# Editing a minibinder against CheW

The target was the purine-binding chemotaxis protein CheW from Brevibacillus.

Target sequence: MSKAAVSQKEVIFRINQEEYGISVTEVVSIEKAHDITTVPRQNPFLLGVIHLRGSVIPVVDLHHALQGTPARITDSTRYIIVSVGDEVVGFVVDAATDIIDVPQSIIQKPAVVRSDFIYGIAKLDQRMIVLLDIPRLMSGIIGDISV

Starting binder sequence: SNFVPMIRKFFNFVDEVKANPKDLKGAGKKFKEIAKGYTVEEILVVPEYMNPEDAKILKKYIRKYLLNQ

Here is the predicted structure of the unmutated complex.
Amino acid sequence: MSKAAVSQKEVIFRINQEEYGISVTEVVSIEKAHDITTVPRQNPFLLGVIHLRGSVIPVVDLHHALQGTPARITDSTRYIIVSVGDEVVGFVVDAATDIIDVPQSIIQKPAVVRSDFIYGIAKLDQRMIVLLDIPRLMSGIIGDISV
Amino acid sequence: SNFVPMIRKFFNFVDEVKANPKDLKGAGKKFKEIAKGYTVEEILVVPEYMNPEDAKILKKYIRKYLLNQ
């Protein structure tokens, strides 16, 4: 109880030169990139869908959503499958690099919410890690991904 | 968006200041070069994402930059 409350386990991923974190409690799985089935779309970040273990999962270009340019697919590209409320969505990232414990005491958050996607920023071992607020990212930046 | 890359540039700047505390003139020049790419409103948000020590360092350079406009 008490020691678990002083840190949080984060999946670390990279987009360009920037490191981001998603709480492991929101991550369903991390998949190697594979072919996306395109769909008619109203959302500029929705790339299409993938089939994963009998489920059809929408895949969002997080590179585009966070940094304004389309993802480039390489051997390092991963789909981070996350659970957001009752929905499951895949995020395309340049690489998934680590799973680390982030002490809550080093997470810096503004007193007033300043961003549609940043929960806080942690500086750990000379690394700046941007911890994502997944619900805010979905509602504030990505929007509706239903087709 | 260039928001997260901007924040990283200022984080790196503070690290450089801490690593080279005697190079005050070089630090001032470097800060100005970074700051020219962003609005005052954007720059003022960055210390809110830093620990107190780093925020204090960055605020000193922000203040100098704004007062020497």
């Amino acid at each position: 109880m008490s020691k678990a409350a002083v840190s949080q386990k984060e999946v670390i991923f990279r987009i360009n030169q920037e490191e981001y974190g998603i709480s492991v409690t929101e991550v369903v799985s991390i998949e190697k990139a594979h072919d996306i089935t395109t769909v008619p779309r109203q959302n500029p970040f929705l790339l299409g869908v993938i089939h994963l273990r009998g489920s059809v999962i929408p895949v969002v270009d997080l590179h585009h959503a966070l940094q304004g340019t389309p993802a480039r697919i390489t051997d390092s590209t991963r789909y981070i499958i996350v659970s957001v409320g009752d929905e499951v969505v895949g995020f395309v990232v340049d690489a998934a690099t680590d799973i680390i414990d982030v002490p809550q005491s080093i997470i810096q958050k503004p007193a007033v919410v300043r961003s549609d996607f940043i929960y806080g920023i942690a500086k750990l071992d000379q690394r700046m890690i941007v911890l994502l607020d997944i619900p805010r990212l979905m509602s504030g930046i990505i929007g509706d991904i239903s087709v | 968006s260039n928001f997260v890359p901007m924040i990283r540039k200022f984080f790196n700047f503070v690290d450089e200041v801490k690593a080279n505390p005697k190079d005050l003139k070089g630090a001032g020049k470097k800060f100005k070069e970074i700051a020219k790419g962003y609005t005052v409103e954007e720059i003022l948000v960055v210390p809110e994402y830093m620990n107190p020590e780093d925020a204090k360092i960055l605020k000193k350079y922000i203040r100098k930059y704004l007062l020497n406009q």

All structures and binding effects described here were computed, and none was measured.

## Design 1: F11M+E48Q

In the binder's first helix, F11 lay against target I121, K123 and M128. In its third, E48 touched target P110 and formed a salt bridge with target R114. The edited binder was predicted to bind worse, so the starting binder remained the parent sequence. M11 reached only M128, and neutral Q48 kept P110 but lost the bridge. Either loss could have mattered.

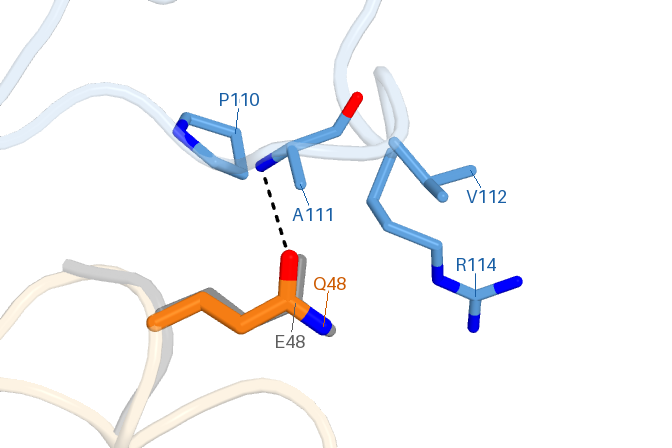
E48Q is shown near target P110 and R114, with the old side chain gray, the new one orange and target residues blue. The close-ups each come from a single predicted structure, whose polar contacts are dashed; some don't hold up in repeat predictions, and the text doesn't count them.

## Design 2: V4F+D15E+E48M

Binder V4, in the first helix, nestled among target E18, Y20, F117 and V130. Binder D15 paired with target K123, and binder E48 with target R114. Together the edits were predicted to diminish binding greatly, and no reliable placement emerged. Phenylalanine may have been too bulky for the valine's site, although lengthening one acid and removing another could also have contributed.

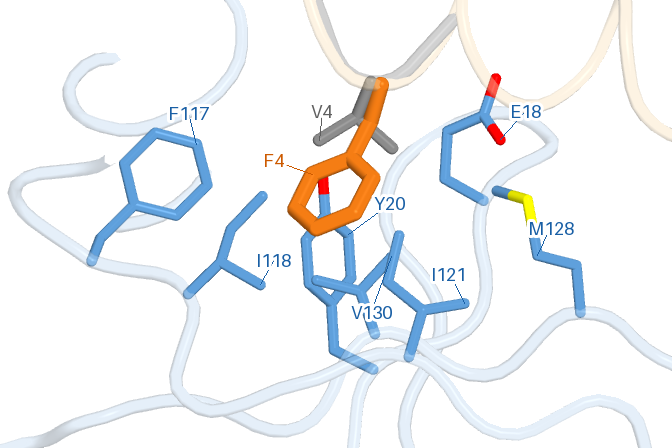
V4F, overlaid on the earlier pose, is shown with target E18, Y20, F117 and V130.

## Design 3: F3M+Y49H

Binder F3, in the first helix, rested on target I118, while binder Y49, in the third, covered target P110, I118 and I121. Much worse binding was predicted, with the binder's position left uncertain. Flexible methionine and smaller, polar histidine probably covered this hydrophobic patch less well than the original rings.

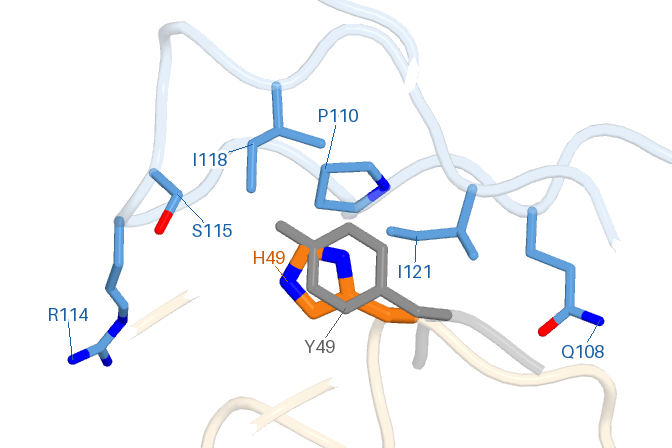
Y49H is shown with target P110, I118 and I121.

## Design 4: R8I+F11L+Y49F

Binder R8, in the first helix, hydrogen-bonded to target Q17, formed a salt bridge with target E18 and leaned on target M128. Binder F11 and Y49 both met target I121. This design was predicted to bind far worse and had no dependable model. Isoleucine could not supply arginine's polar bonds, a plausible cost, but a ring and a hydroxyl disappeared too.

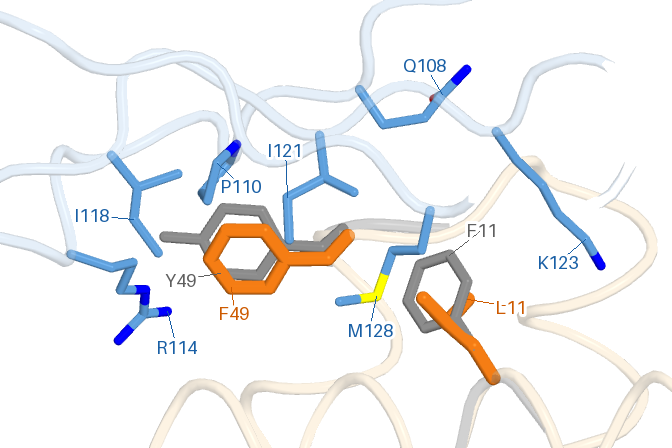
Y49F and F11L, overlaid on the earlier pose, are shown with target P110, I118, I121, K123 and M128.

## Design 5: P5K+E48Q

Binder P5, early in the first helix, touched target E18, and binder E48 bridged to target R114. The pair was predicted to diminish binding sharply. K5 only grazed E18 despite their opposite charges, Q48 lost the bridge, and binder V4 lost contact with target Y20. The drop exceeded that of design 1, which shared E48Q, suggesting that lysine suited position 5 poorly.

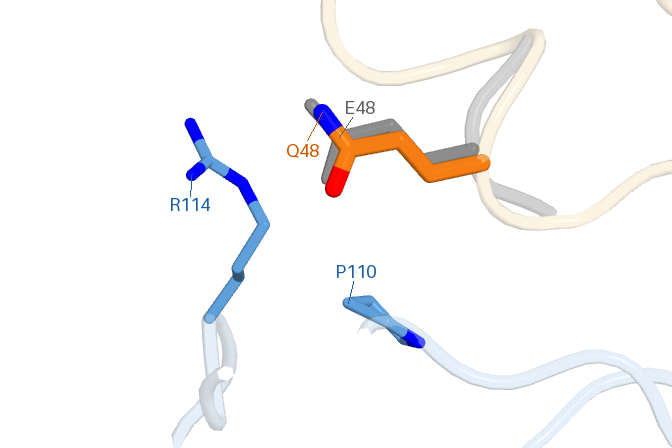
E48Q is shown beside target P110 and R114.

## Design 6: A19K+P52D

Neither binder A19, in the first helix, nor P52, in the fourth, touched the target consistently. The design was predicted to bind better and became the parent sequence. The new residues also stayed clear of the target, so contacts did not explain the gain. An effect on the binder's own fold was possible, since aspartate often suits the start of a helix.

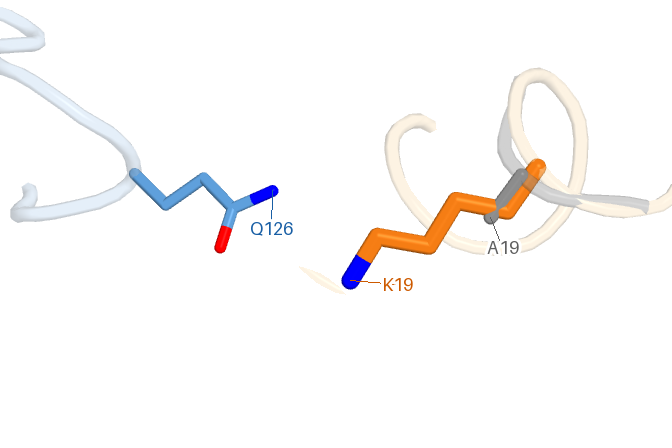
A19K is shown with target Q126.

## Design 7: R8K+E48Q

Binder R8 engaged target Q17, E18 and M128, while binder E48 met target P110 and R114. The prediction was for far worse binding, without a trustworthy arrangement of the two proteins. Lysine preserved the charge but lacked arginine's broad hydrogen-bonding group, which may have mattered. Its effect could not be separated from that of E48Q.

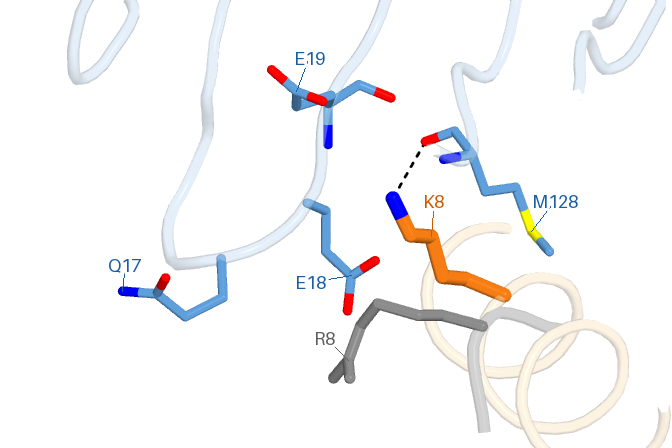
R8K is shown with target Q17, E18 and M128.

## Design 8: F3A+R8K

Binder F3 contacted target I118, and binder R8 paired with target E18. These edits were predicted to diminish binding severely, leaving the docking unresolved. Alanine removed a large hydrophobic surface, and R8K had now fared badly with different partners, hinting that positive charge alone was insufficient there.

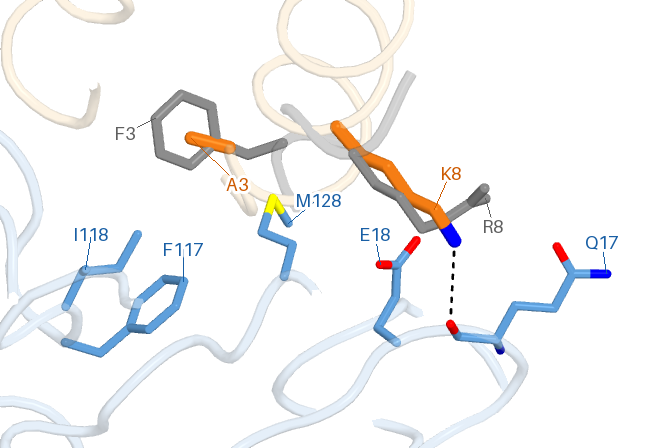
R8K and F3A are shown with target Q17, E18, I118 and M128.

## Design 9: P5S+I7A

In the binder's first helix, P5 touched target E18, and I7 lay against target I121 and M128. The edits were predicted to boost binding, and both joined the parent sequence. S5 merely brushed E18 and A7 kept only M128, while binder Y49 gained contact with target G120. A smaller residue at 7 may have let the binder settle differently, or replacing proline may have relaxed the helix. Neither edit was tested alone.

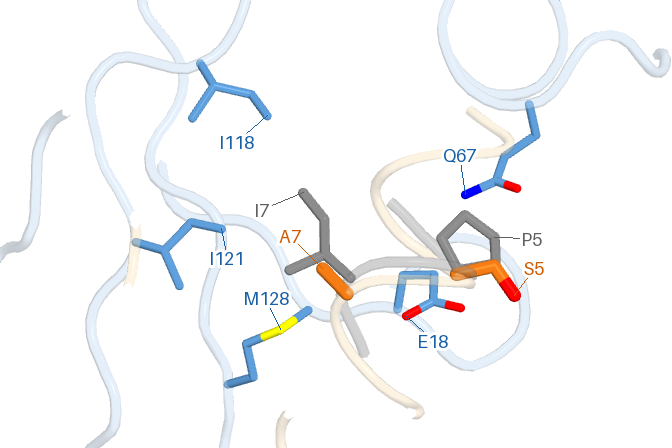
I7A and P5S are shown with target E18, I121 and M128.

## Design 10: F11S+Y49A

Binder F11 covered target I121, K123 and M128, and binder Y49 now spanned target P110, I118, G120 and I121. Binding was predicted to be far worse, and the complex could not be modelled reliably. Such small side chains probably left much of the target's hydrophobic surface uncovered.

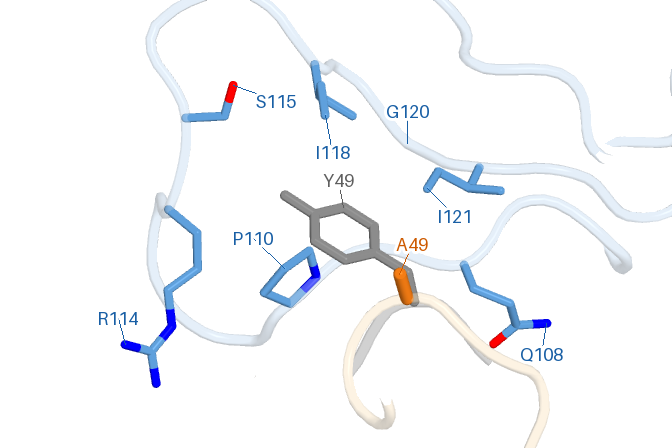
Y49A, overlaid on the earlier pose, is shown with target P110, I118, G120 and I121.

## Design 11: S1L+D54Q

At the binder's N terminus, S1 shared a backbone hydrogen bond with target L66. Binder D54, in the fourth helix, formed a salt bridge with target K123. This design was predicted to bind much worse and found no convincing position. Leucine could in principle still make a backbone bond, so losing the acid was the simpler, though unproven, explanation.

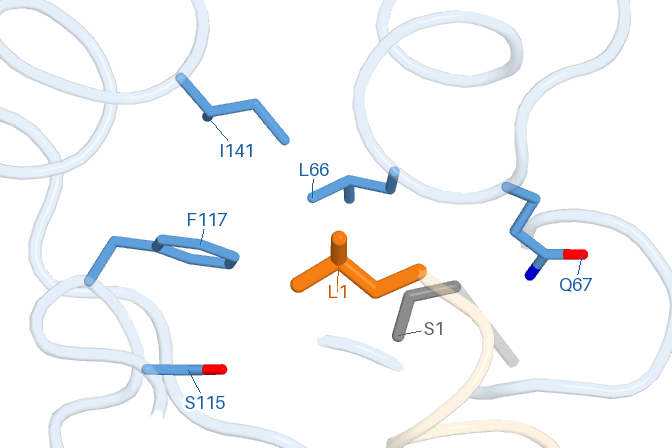
S1L is shown with target L66, Q67 and F117.

## Design 12: K18Y+N51Q

Binder K18, in the first helix, sat near the similarly charged target K123. Binder N51, in a loop, skimmed target Q108. The edits were predicted to diminish binding. Y18 made no lasting contact with the target, and Q51 rested more fully against Q108. Removing a repulsion and adding contact both looked favorable, so the contacts left this result unexplained.

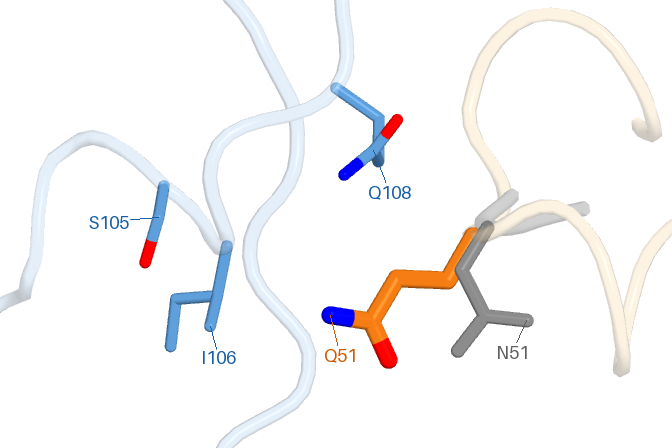
N51Q is shown with target S105, I106 and Q108.

## Design 13: E48V+Y49F

These neighbors in the binder's third helix both touched target P110, with E48 also bridging to target R114 and Y49 extending to target I121. Far worse binding was predicted, and the binding geometry was uncertain. Valine removed the charge and is a poor helix former, while phenylalanine lacked the hydroxyl. Keeping an aromatic ring at 49 was not enough in this combination.

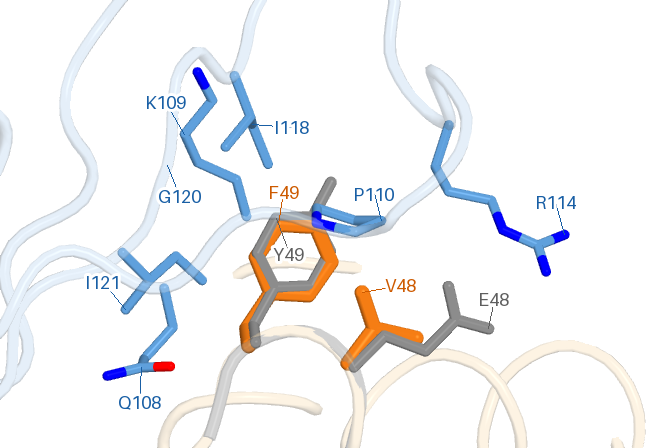
Y49F and E48V, overlaid on the earlier pose, are shown with target P110, R114, I118 and I121.

## Design 14: S5K+R8F+E48Q

Binder S5 lightly touched target E18, binder R8 formed a salt bridge with that same residue, and binder E48 paired with target R114. The combination was predicted to diminish binding greatly and yielded no credible complex. Neither F8 nor Q48 could form a salt bridge, and lysine at 5 evidently did not compensate.

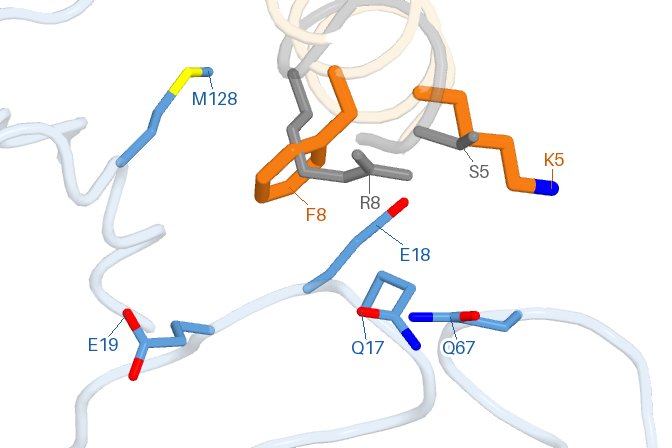
R8F and S5K are shown with target Q17, E18 and M128.

## Design 15: D15V+N51S

Binder D15, in the first helix, formed a salt bridge with target K123, whereas binder N51 had only marginal contact with target Q108. The design was predicted to bind far worse, with its placement in doubt. Valine could not pair with lysine, making D15V the likelier cause.

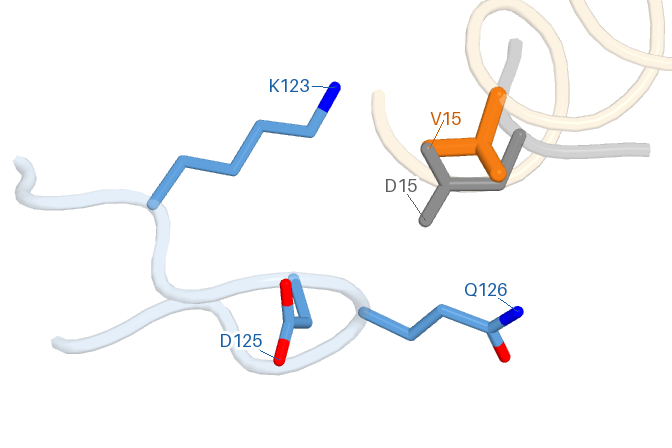
D15V is shown with target K123, D125 and Q126.

## Design 16: L24K+L44Q+N51S

Binder L24 and L44, in the second and third helices, had no persistent contact with the target, and binder N51 grazed target Q108. These edits were predicted to boost binding and were carried into the parent sequence. K24 and Q44 remained off the interface and S51 still only grazed Q108, so contacts offered no explanation. The tolerance of N51S here strengthened the suspicion that D15V had harmed design 15.

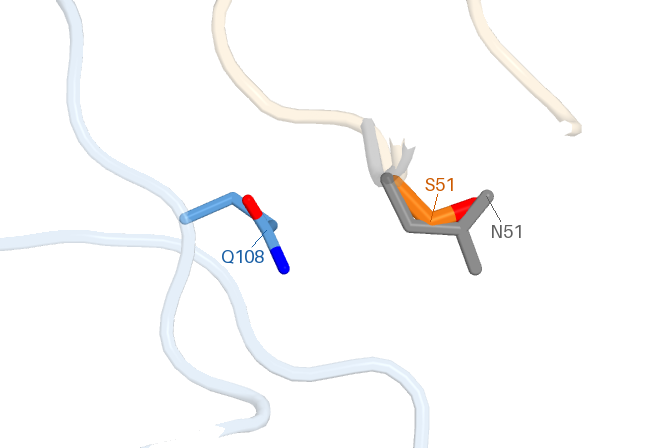
N51S is shown beside target Q108.

## Design 17: S5R+F11I

Binder S5 brushed target E18, and binder F11 lay across target I121, K123 and M128. Much worse binding was predicted. R5 only skimmed target E18 and Q67, and I11 lost target I121. Binder V4 and A7 lost target Y20 and M128, respectively, although binder S1 gained target F117 and binder E48 lay closer against target R114. The first helix had probably shifted unfavorably, through either edit or both.

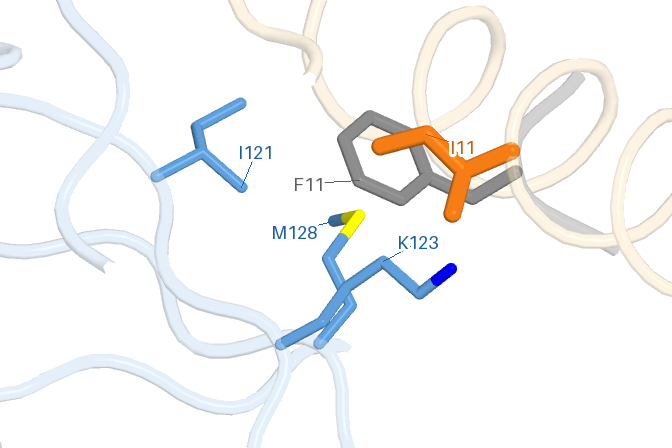
F11I is shown with target I121, K123 and M128.

## The final binder

Design 16 was the best overall, carrying P5S+I7A+A19K+L24K+L44Q+N51S+P52D. It was predicted to bind far better than the starting binder, and its interface was modelled with confidence.

Final binder sequence: SNFVSMARKFFNFVDEVKKNPKDKKGAGKKFKEIAKGYTVEEIQVVPEYMSDEDAKILKKYIRKYLLNQ

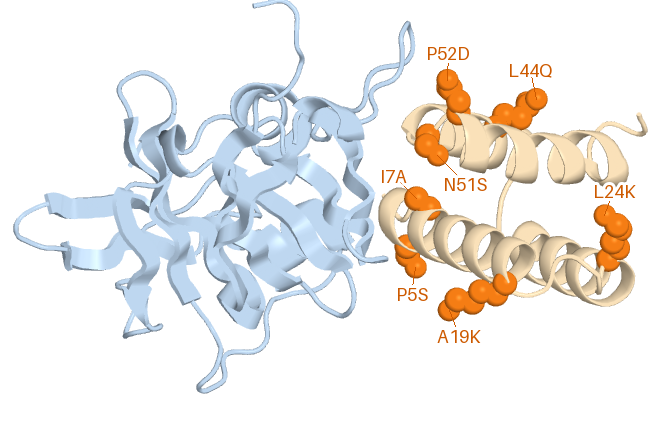
The final complex is shown with the target pale blue, the binder pale orange and side chains that differ from the start as orange spheres.

## What the target wants from a binder

The predictions favored hydrophobic cover for the target's strands and adjoining loops: binder F3 on target I118, compact binder V4 against target Y20, F117 and V130, binder F11 on target I121 and M128, and binder Y49 across target P110, I118, G120 and I121.

Around this core, they favored binder R8 for target Q17 and E18, and binder D15 and D54 for target K123. Every design replacing binder E48 was predicted to bind worse, although its bridge to target R114 was absent from the final model. Small residues suited binder positions 5 and 7 together, and the other gains came with polar edits at or beyond the edge of the interface.

The predictions argued against replacing the interface's aromatic residues, enlarging binder V4, removing the charged partners or placing a long basic side chain at binder position 5. Because edits always came in groups, each preference for a single position remained an inference.